# Fitting a nanobody to a nuclear transport factor 2 family protein

A site that mixes greasy side chains with charges and exposed backbone poses a chemical problem: a binder has to cover the nonpolar surface while giving polar groups something in return for the water they lose. The target here, a nuclear transport factor 2 family protein from Azospirillum, presented such a site.

Target sequence: MTLPSPVLAYIDADGRNDGVALIDAFAPDAAVKDEGRTHVGQKAIGAWWRAAKAKYQHVIEPLESTEDGRTTRVLVNVTGQFPGTPARMVFAFRVEDSRIAGLEITP

Starting nanobody: QVQLVESGGALVQPGGSLRLSCAASGFTVGRYNMRWYRQAPGKEREWVAGIKSYTGRTKYEDSVKGRFTISRDDARNTVYLQMNSLKPEDTAVYYCAKETFSFSFGYSVYWGQGTQVTVSS

The predicted pose of the binder on its target:
């Protein structure tokens, strides 16, 4: 499957547990929406991601993707330290100027 | 809003069969791990069977393996439990469950109200 550069950067950084690279994939004013919680800006996004990694030690595996305008929707298998693992989730990336401007995570 | 409604529970003789239904609304069953649990009087609720989101892979508790089949009908947004070769020890209230996970809110389970299965002569 072919994914936009910043989306690949996110997935690769997540897999390497590299928070600096992960944050750099986002635009400075980007937002992550995760089940009704919204994290705005690189600092908040980094905090969200690091907290999630610390708590769940999760691994993401992209399964398939679709494009809808500026949004790339990636079906992701999430394995981690939680009772219902693995979980299937959709990561909807909005890409602007070669950076992630928004990410919405839903089941 | 999320709802799970179980049906199909009945009184049945040993060796008989039943099919339980779990009709879901407010979400798409294929996008979530769905499970059946049961609870006999005076006992802890126990897992019976599960069907995984996306792949549809199934898993079963050892005592029901080969006798029970969990399945999913995406068009009807319904999960089923086909129970064959029923035994008195299968007597319980059967619950449908939806598993949910998010990075912000963690793991949770939504339960239905349950349907009574009684296996007796």
């Amino acid at each position: 499957m072919t994914l936009p550069s910043p989306v690949l950067a996110y997935i690769d950084a997540d897999g390497r547990n590299d928070g600096v690279a992960l944050i750099d994939a986002f635009a400075p004013d980007a937002a992550v929406k995760d089940e009704g919680r919204t994290h705005v800006g690189q600092k908040a996004i980094g905090a969200w991601w690091r907290a999630a990694k610390a708590k769940y030690q999760h691994v993401i595996e992209p399964l398939e993707s679709t494009e809808d305008g500026r949004t790339t929707r990636v079906l992701v298998n999430v394995t981690g330290q939680f009772p219902g693992t693995p979980a299937r989730m959709v990561f909807a990336f909005r890409v602007e100027d070669s950076r992630i401007a928004g990410l919405e995570i839903t089941p | 809003q999320v709802q799970l409604v179980e049906s199909g529970g009945a009184l049945v003789q040993p060796g008989g069969s039943l099919r339980l239904s779990c009709a879901a609304s407010g979400f798409t069953v294929g996008r979530y791990n769905m499970r059946w649990y049961r609870q006999a009087p005076g006992k802890e609720r126990e897992w019976v069977a599960g069907i995984k989101s996306y792949t549809g892979r199934t898993k079963y508790e050892d005592s029901v393996k080969g006798r029970f089949t969990i399945s999913r009908d995406d068009a009807r947004n319904t999960v089923y439990l086909q129970m064959n070769s029923l035994k008195p020890e299968d007597t319980a209230v059967y619950y449908c469950a939806k598993e949910t996970f998010s990075f912000s809110f963690g793991y949770s389970v939504y339960w239905g109200q349950g349907t009574q299965v009684t296996v007796s002569s």

All the structures described, and every gain, loss or tie in binding, were computed rather than measured. Each variant was built on the best design so far, called the current lead, and compared with it. Numbering runs sequentially along each chain and follows no antibody scheme. Residues belong to the nanobody, whose binding loops are CDR1, CDR2 and CDR3, unless marked as the target's.

## 1. Y54K+S104W

Introducing Y54K+S104W brought a decline in predicted binding. Y54 in CDR2 had rested against target L63, L75 and R88, while S104 in CDR3 had hydrogen-bonded to target D34 and touched target R37. The variant could not be placed reliably, so repulsion of the lysine and crowding by the tryptophan were only possible explanations.

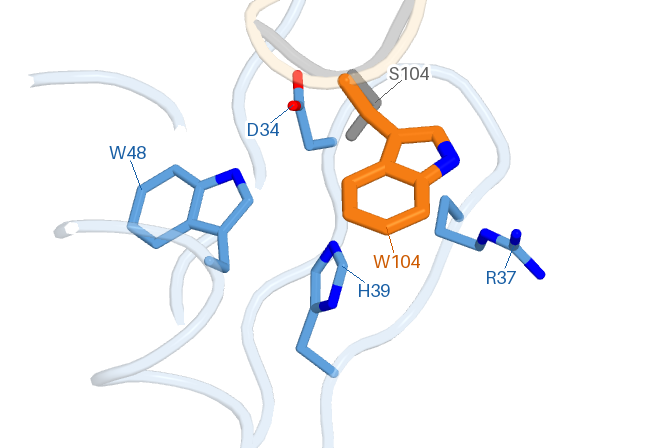
S104W beside target D34, R37, H39 and W48, with the old side chain gray, the new one orange and target residues blue. Here and below, any dashes link polar atoms that lie close in one sampled model; the text follows the consensus of the predictions, so the two can differ.

## 2. R31D

Taken alone, R31D was predicted to bind about as tightly as the starting design. The CDR1 arginine had hydrogen-bonded to the backbone of target P107, which aspartate only grazed. That bond apparently contributed little, and the lead was unchanged.

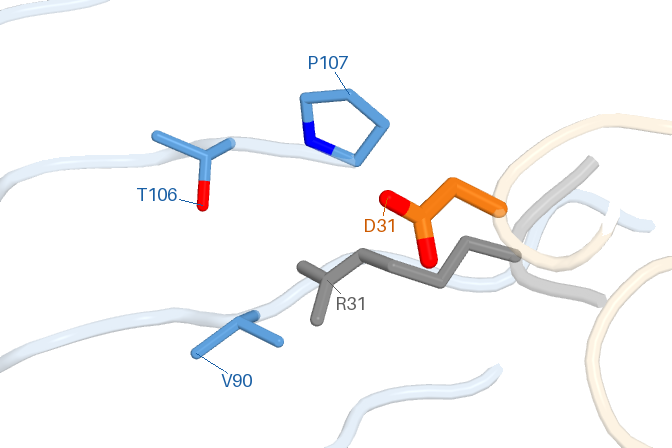
R31D near target V90, T106 and P107.

## 3. R31I

R31I in the binder was likely on par with the current lead. Isoleucine also gave up the hydrogen bond and scarcely reached target P107. With positive, negative and nonpolar side chains faring alike, this looked like a permissive edge position. R31 stayed.

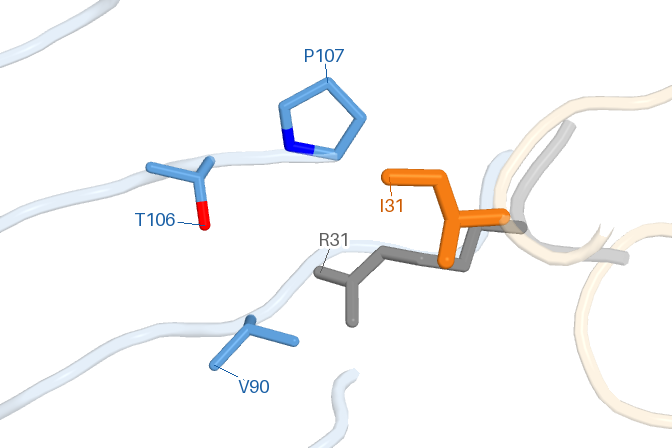
R31I near target V90, T106 and P107.

## 4. K52W+F105G

Introducing K52W+F105G improved predicted binding, and this variant became the current lead. In CDR2, W52 kept the lysine's packing against target P86 and added a hydrogen bond to its backbone. In CDR3, glycine gave up most of F105's contact with target E35, while S102 gained a hydrogen bond to that glutamate and S104 gained one to target H39. Glycine may have let the loop settle differently, but neither mutation was tested separately.

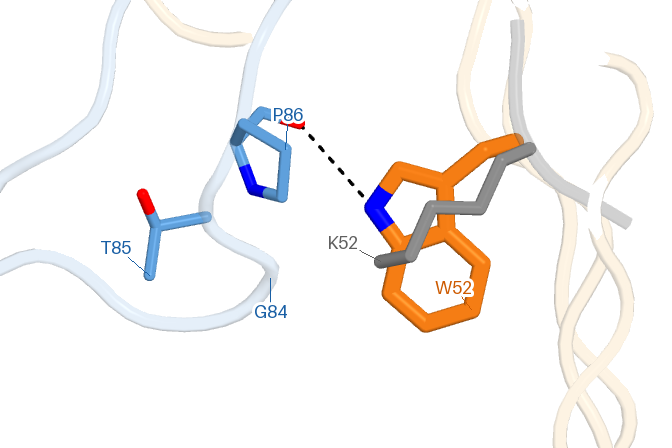
K52W beside target G84, T85 and P86.

## 5. R57D+T100S

The R57D+T100S variant was predicted to bind far more tightly than the current lead, and replaced it. R57 in CDR2 had lacked a stable partner, whereas D57 formed a salt bridge with target R88. W52 also gained contact with that arginine, and Y54 with target P107. In CDR3, S100 lost the threonine's faint touch on target E35. Reversing a positive charge near an arginine was a plausible benefit, though the credit belonged to the pair.

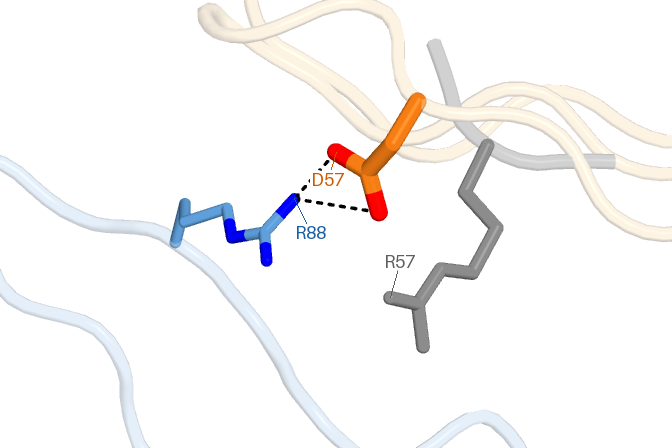
R57D with target R88.

## 6. F101G+S102G

F101G+S102G likely made a far poorer binder than the current lead. F101 in CDR3 had nestled among target Y56, F82, A87 and M89, and S102 had hydrogen-bonded to target E35. No dependable bound arrangement emerged. The two glycines removed those side chains and probably loosened the loop as well.

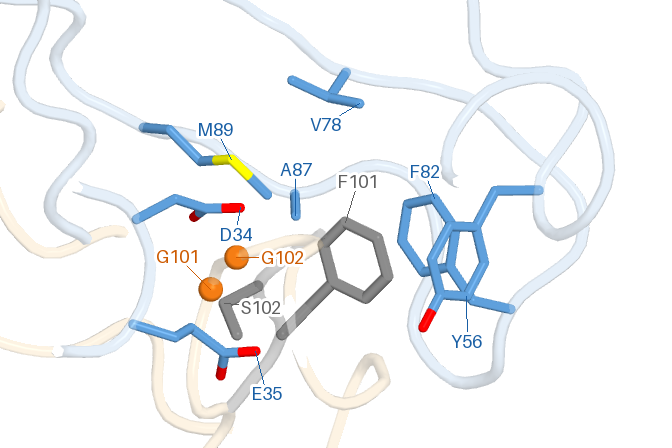
F101G+S102G among target residues including E35, Y56, F82, A87 and M89.

## 7. N33R+S53N

Introducing N33R+S53N produced no clear shift in predicted binding, and neither was kept. In CDR1, R33 preserved the asparagine's hydrogen bonds to the backbone of target G84 and P86. In CDR2, N53 bonded to the backbone of target R88, which serine had only brushed. However, W52 lost its hydrogen bond to target P86 and F103 its contact with target W48, so gains and losses may have cancelled.

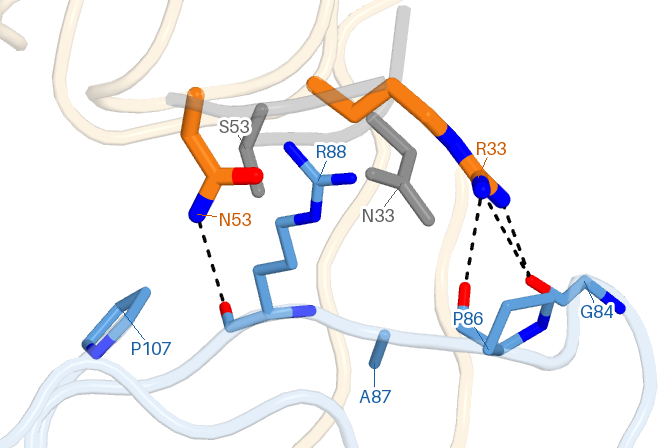
N33R+S53N near target G84, P86, A87, R88 and P107.

## 8. S53G

By itself, S53G was expected to bind as tightly as the current lead, which stayed in place. Serine and glycine both made only glancing contact with target R88, suggesting that the hydroxyl did little for the interface.

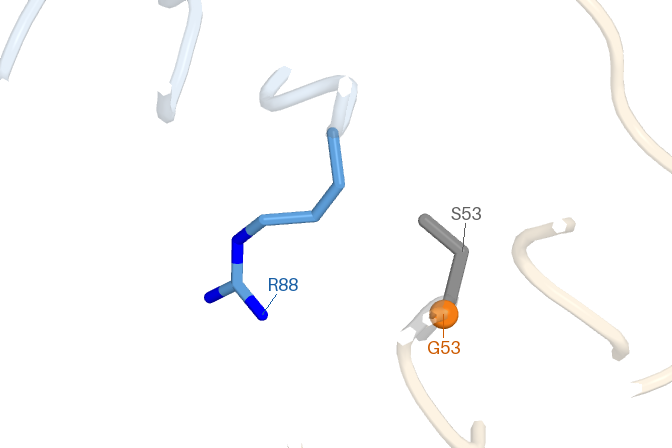
S53G beside target R88.

## 9. Y107N

Y107N in CDR3 likely gave a poorer binder than the current lead. Both side chains lay against target P83, so the contact partners did not explain the drop. Aromatic rings often stack well on proline, and a small polar amide may have been an inferior substitute.

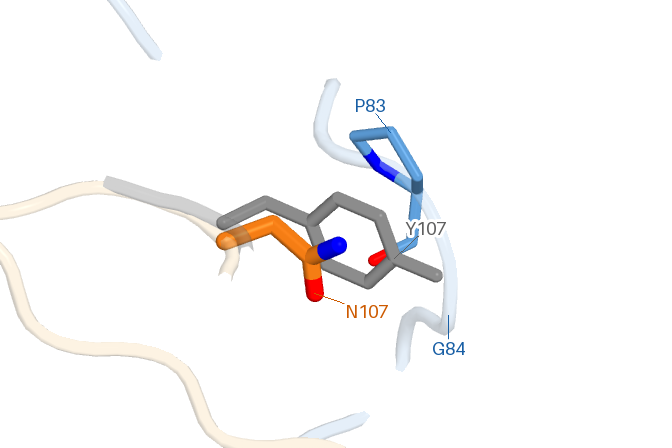
Y107N beside target P83 and G84.

## 10. S53T+F101Y

Introducing S53T+F101Y lowered predicted binding. Y101 kept the phenylalanine's neighbours, while T53 had no consistent target contact. New hydrogen bonds appeared elsewhere, but W52 lost its packing with target R88 and Y54 its hold on target P107. Either a hydroxyl in nonpolar surroundings or a branched residue disturbing CDR2 could have been responsible.

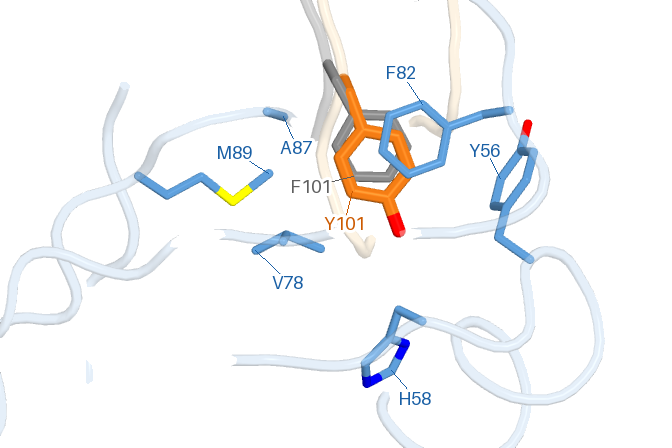
F101Y among target Y56, H58, V78, F82, A87 and M89.

## 11. F103E+S104N

The F103E+S104N variant was predicted to bind far less tightly than the current lead. F103 in CDR3 had occupied a largely hydrophobic pocket lined by target residues including A52, V78, M89, F91 and I105, with S104 bonded to target D34 alongside. The variant's position on the target was uncertain. Burying a carboxylate there would probably be costly, although S104N may have contributed.

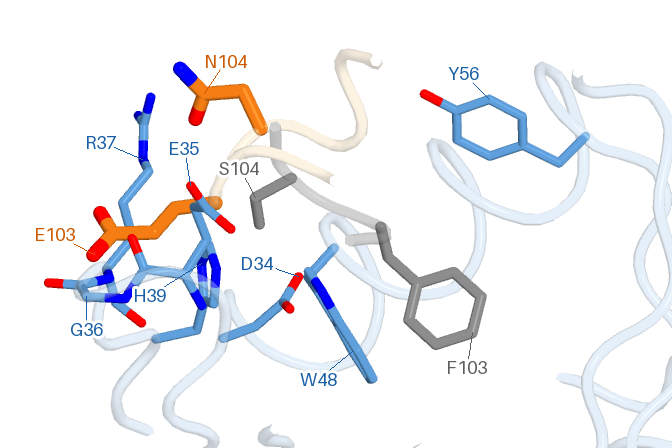
F103E+S104N laid onto the earlier design's pose, near target residues including D34, R37, H39, W48 and Y56.

## 12. R31K

R31K in the binder was likely a match for the current lead and was not adopted. By this stage R31 only skimmed target P107, and lysine did the same, consistent with the earlier tolerance at this position.

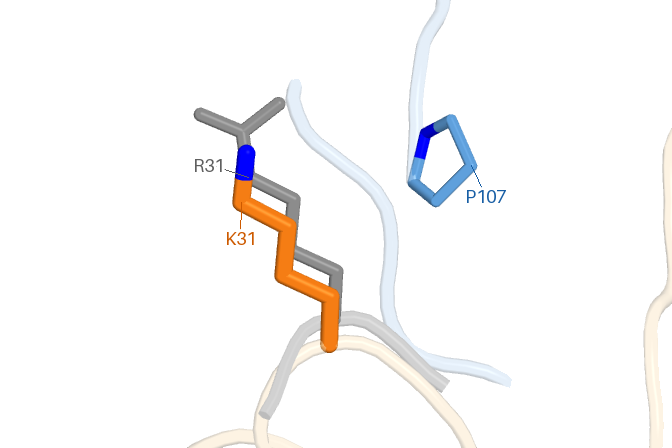
R31K beside target P107.

## 13. G106M

Introducing G106M caused a large decline in predicted binding. G106 in CDR3 had hardly touched target Y56, and methionine made only marginal contact with target K55 and Y56. These contacts did not account for the loss. The loop may have needed a backbone shape that glycine adopts more easily.

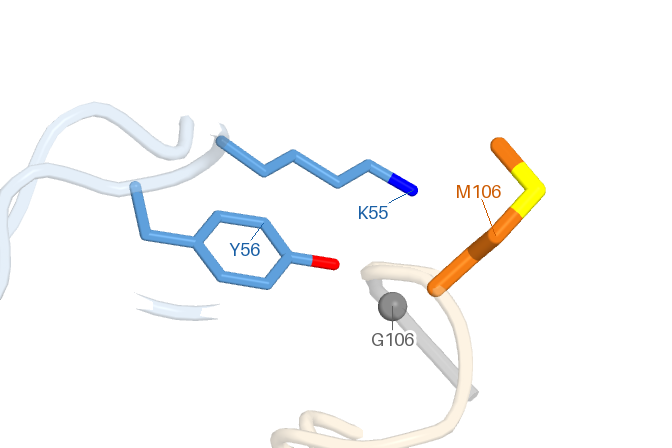
G106M near target K55 and Y56.

## 14. D57E

Taken alone, D57E was predicted to bind less tightly than the current lead. Both acids formed a salt bridge with target R88, so the pairing itself offered no explanation. Glutamate's extra methylene may have worsened the geometry or added flexibility that binding had to restrain.

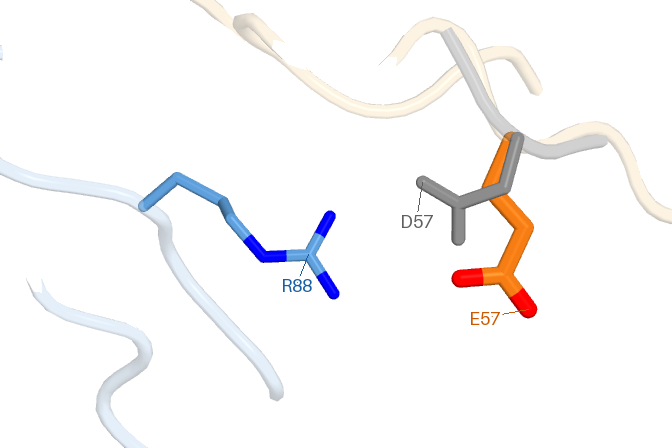
D57E with target R88.

## 15. T55D

T55D in CDR2 likely made a poorer binder than the current lead. A hydrogen bond to target R88 became a salt bridge, but W52 stopped packing against that arginine. With D57 already engaged there, a second acid close by may not have repaid the cost of shedding its water.

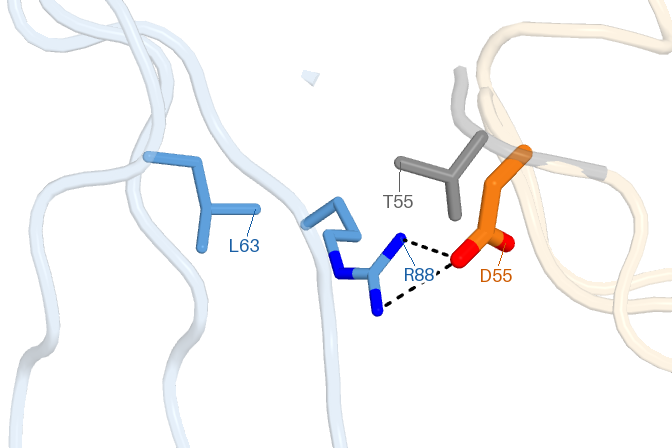
T55D near target L63 and R88.

## 16. W52E

Introducing W52E improved predicted binding, and the mutation was carried forward. Tryptophan's contacts with target P86 and R88 gave way to a salt bridge with the arginine, while T55 and D57 lost their bonds to it. E52 thus took over the pairing, perhaps because it approached the charge from a better position.

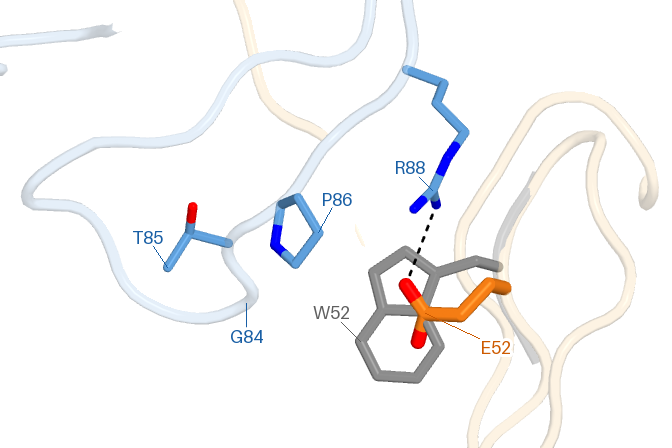
W52E near target G84, T85, P86 and R88.

## 17. F101W+Y107S

The F101W+Y107S variant was expected to bind less tightly than the current lead. The larger ring at 101 reached target V78 but lost target M89, as did F103. S107 retained little of the tyrosine's packing against target P83 and G84. Since replacing Y107 had already proved unfavorable, tryptophan could not be singled out for blame.

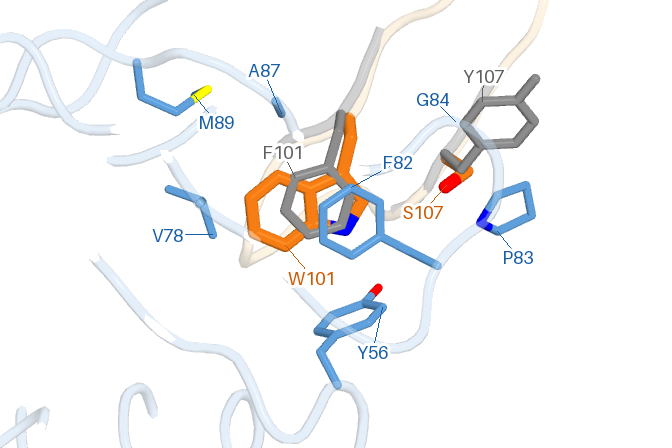
F101W+Y107S among target residues including V78, F82, P83, G84 and M89.

## 18. F103P

F103P in the binder likely weakened binding relative to the current lead. Proline touched target D34, W48 and I105, but lost the phenylalanine's contacts with target A52, H58, V78, M89 and F91. S104 gained hydrogen bonds to target H39 and W48, which apparently could not compensate for an underfilled pocket or a constrained backbone.

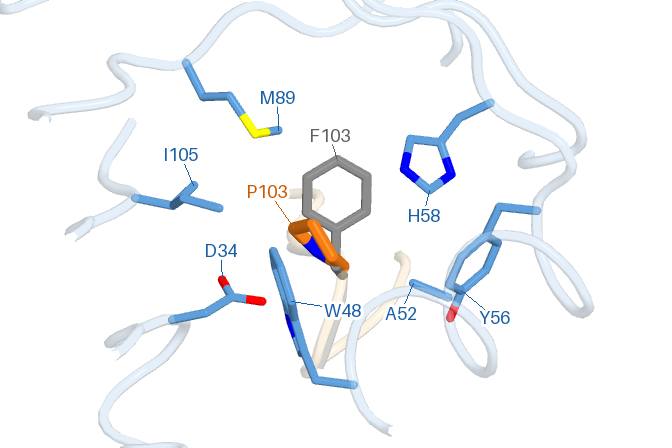
F103P among target residues including D34, W48, A52, H58, M89 and I105.

## 19. Y32G+N33S

Introducing Y32G+N33S sharply reduced predicted binding. Y32 had leaned on target P107, and N33 had bonded to the backbone of target G84 and P86. Neither replacement held a lasting contact, and R31 and Y54 also lost some packing. CDR1 seemed to have let go, though each mutation's share was unresolved.

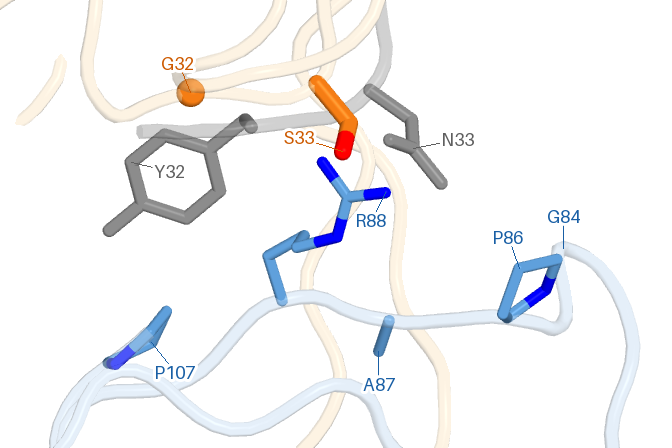
Y32G+N33S near target G84, P86, A87, R88 and P107.

## What this target wants from a binder

The best design overall was variant 16, which differed from the start by K52E+R57D+T100S+F105G. It was predicted to bind far better than the starting nanobody, with a confidently modelled interface.

Final sequence: QVQLVESGGALVQPGGSLRLSCAASGFTVGRYNMRWYRQAPGKEREWVAGIESYTGDTKYEDSVKGRFTISRDDARNTVYLQMNSLKPEDTAVYYCAKESFSFSGGYSVYWGQGTQVTVSS

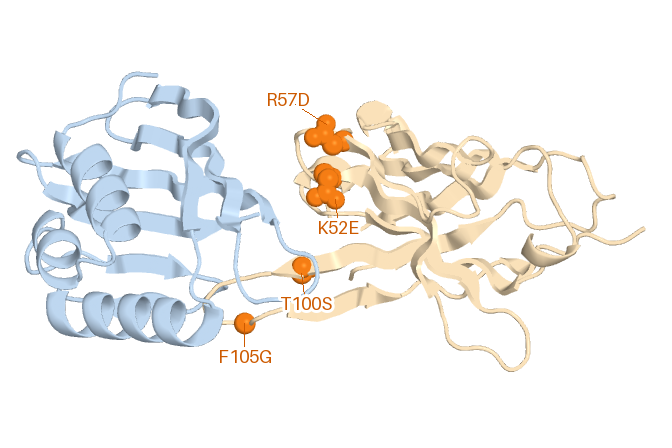
The whole final complex, with the target pale blue, the binder pale orange and side chains that differ from the start shown as orange spheres.

The predictions favored a hydrophobic core supplied by CDR3, with F101 against target Y56, F82, A87 and M89, and F103 in the adjoining pocket. Around these rings, the small polar S102 and S104 bonded to target E35 and D34, aromatic Y107 covered target P83, and glycine was preferred to methionine at 106. S100 and G105 each arrived with another mutation, so their individual value remained unknown.

In CDR2, the predictions favored a well-placed acid facing target R88, with glutamate at 52 and aspartate at 57 the best combination tried, and Y54 and T55 packed alongside. In CDR1, they favored keeping aromatic Y32 together with a hydrogen-bond donor at 33, asparagine or arginine, that could reach the target backbone. Position 31 tolerated every replacement tried, and 53 accepted glycine.

The predictions argued against shrinking or charging the core phenylalanines, and neither variant that enlarged 101 helped. They also disfavored bulk at 106, small polar residues at 107, a longer acid at 57 and an extra acid at 55. A new salt bridge or hydrogen bond was no guarantee of better predicted binding, and had to be weighed against the packing lost around it.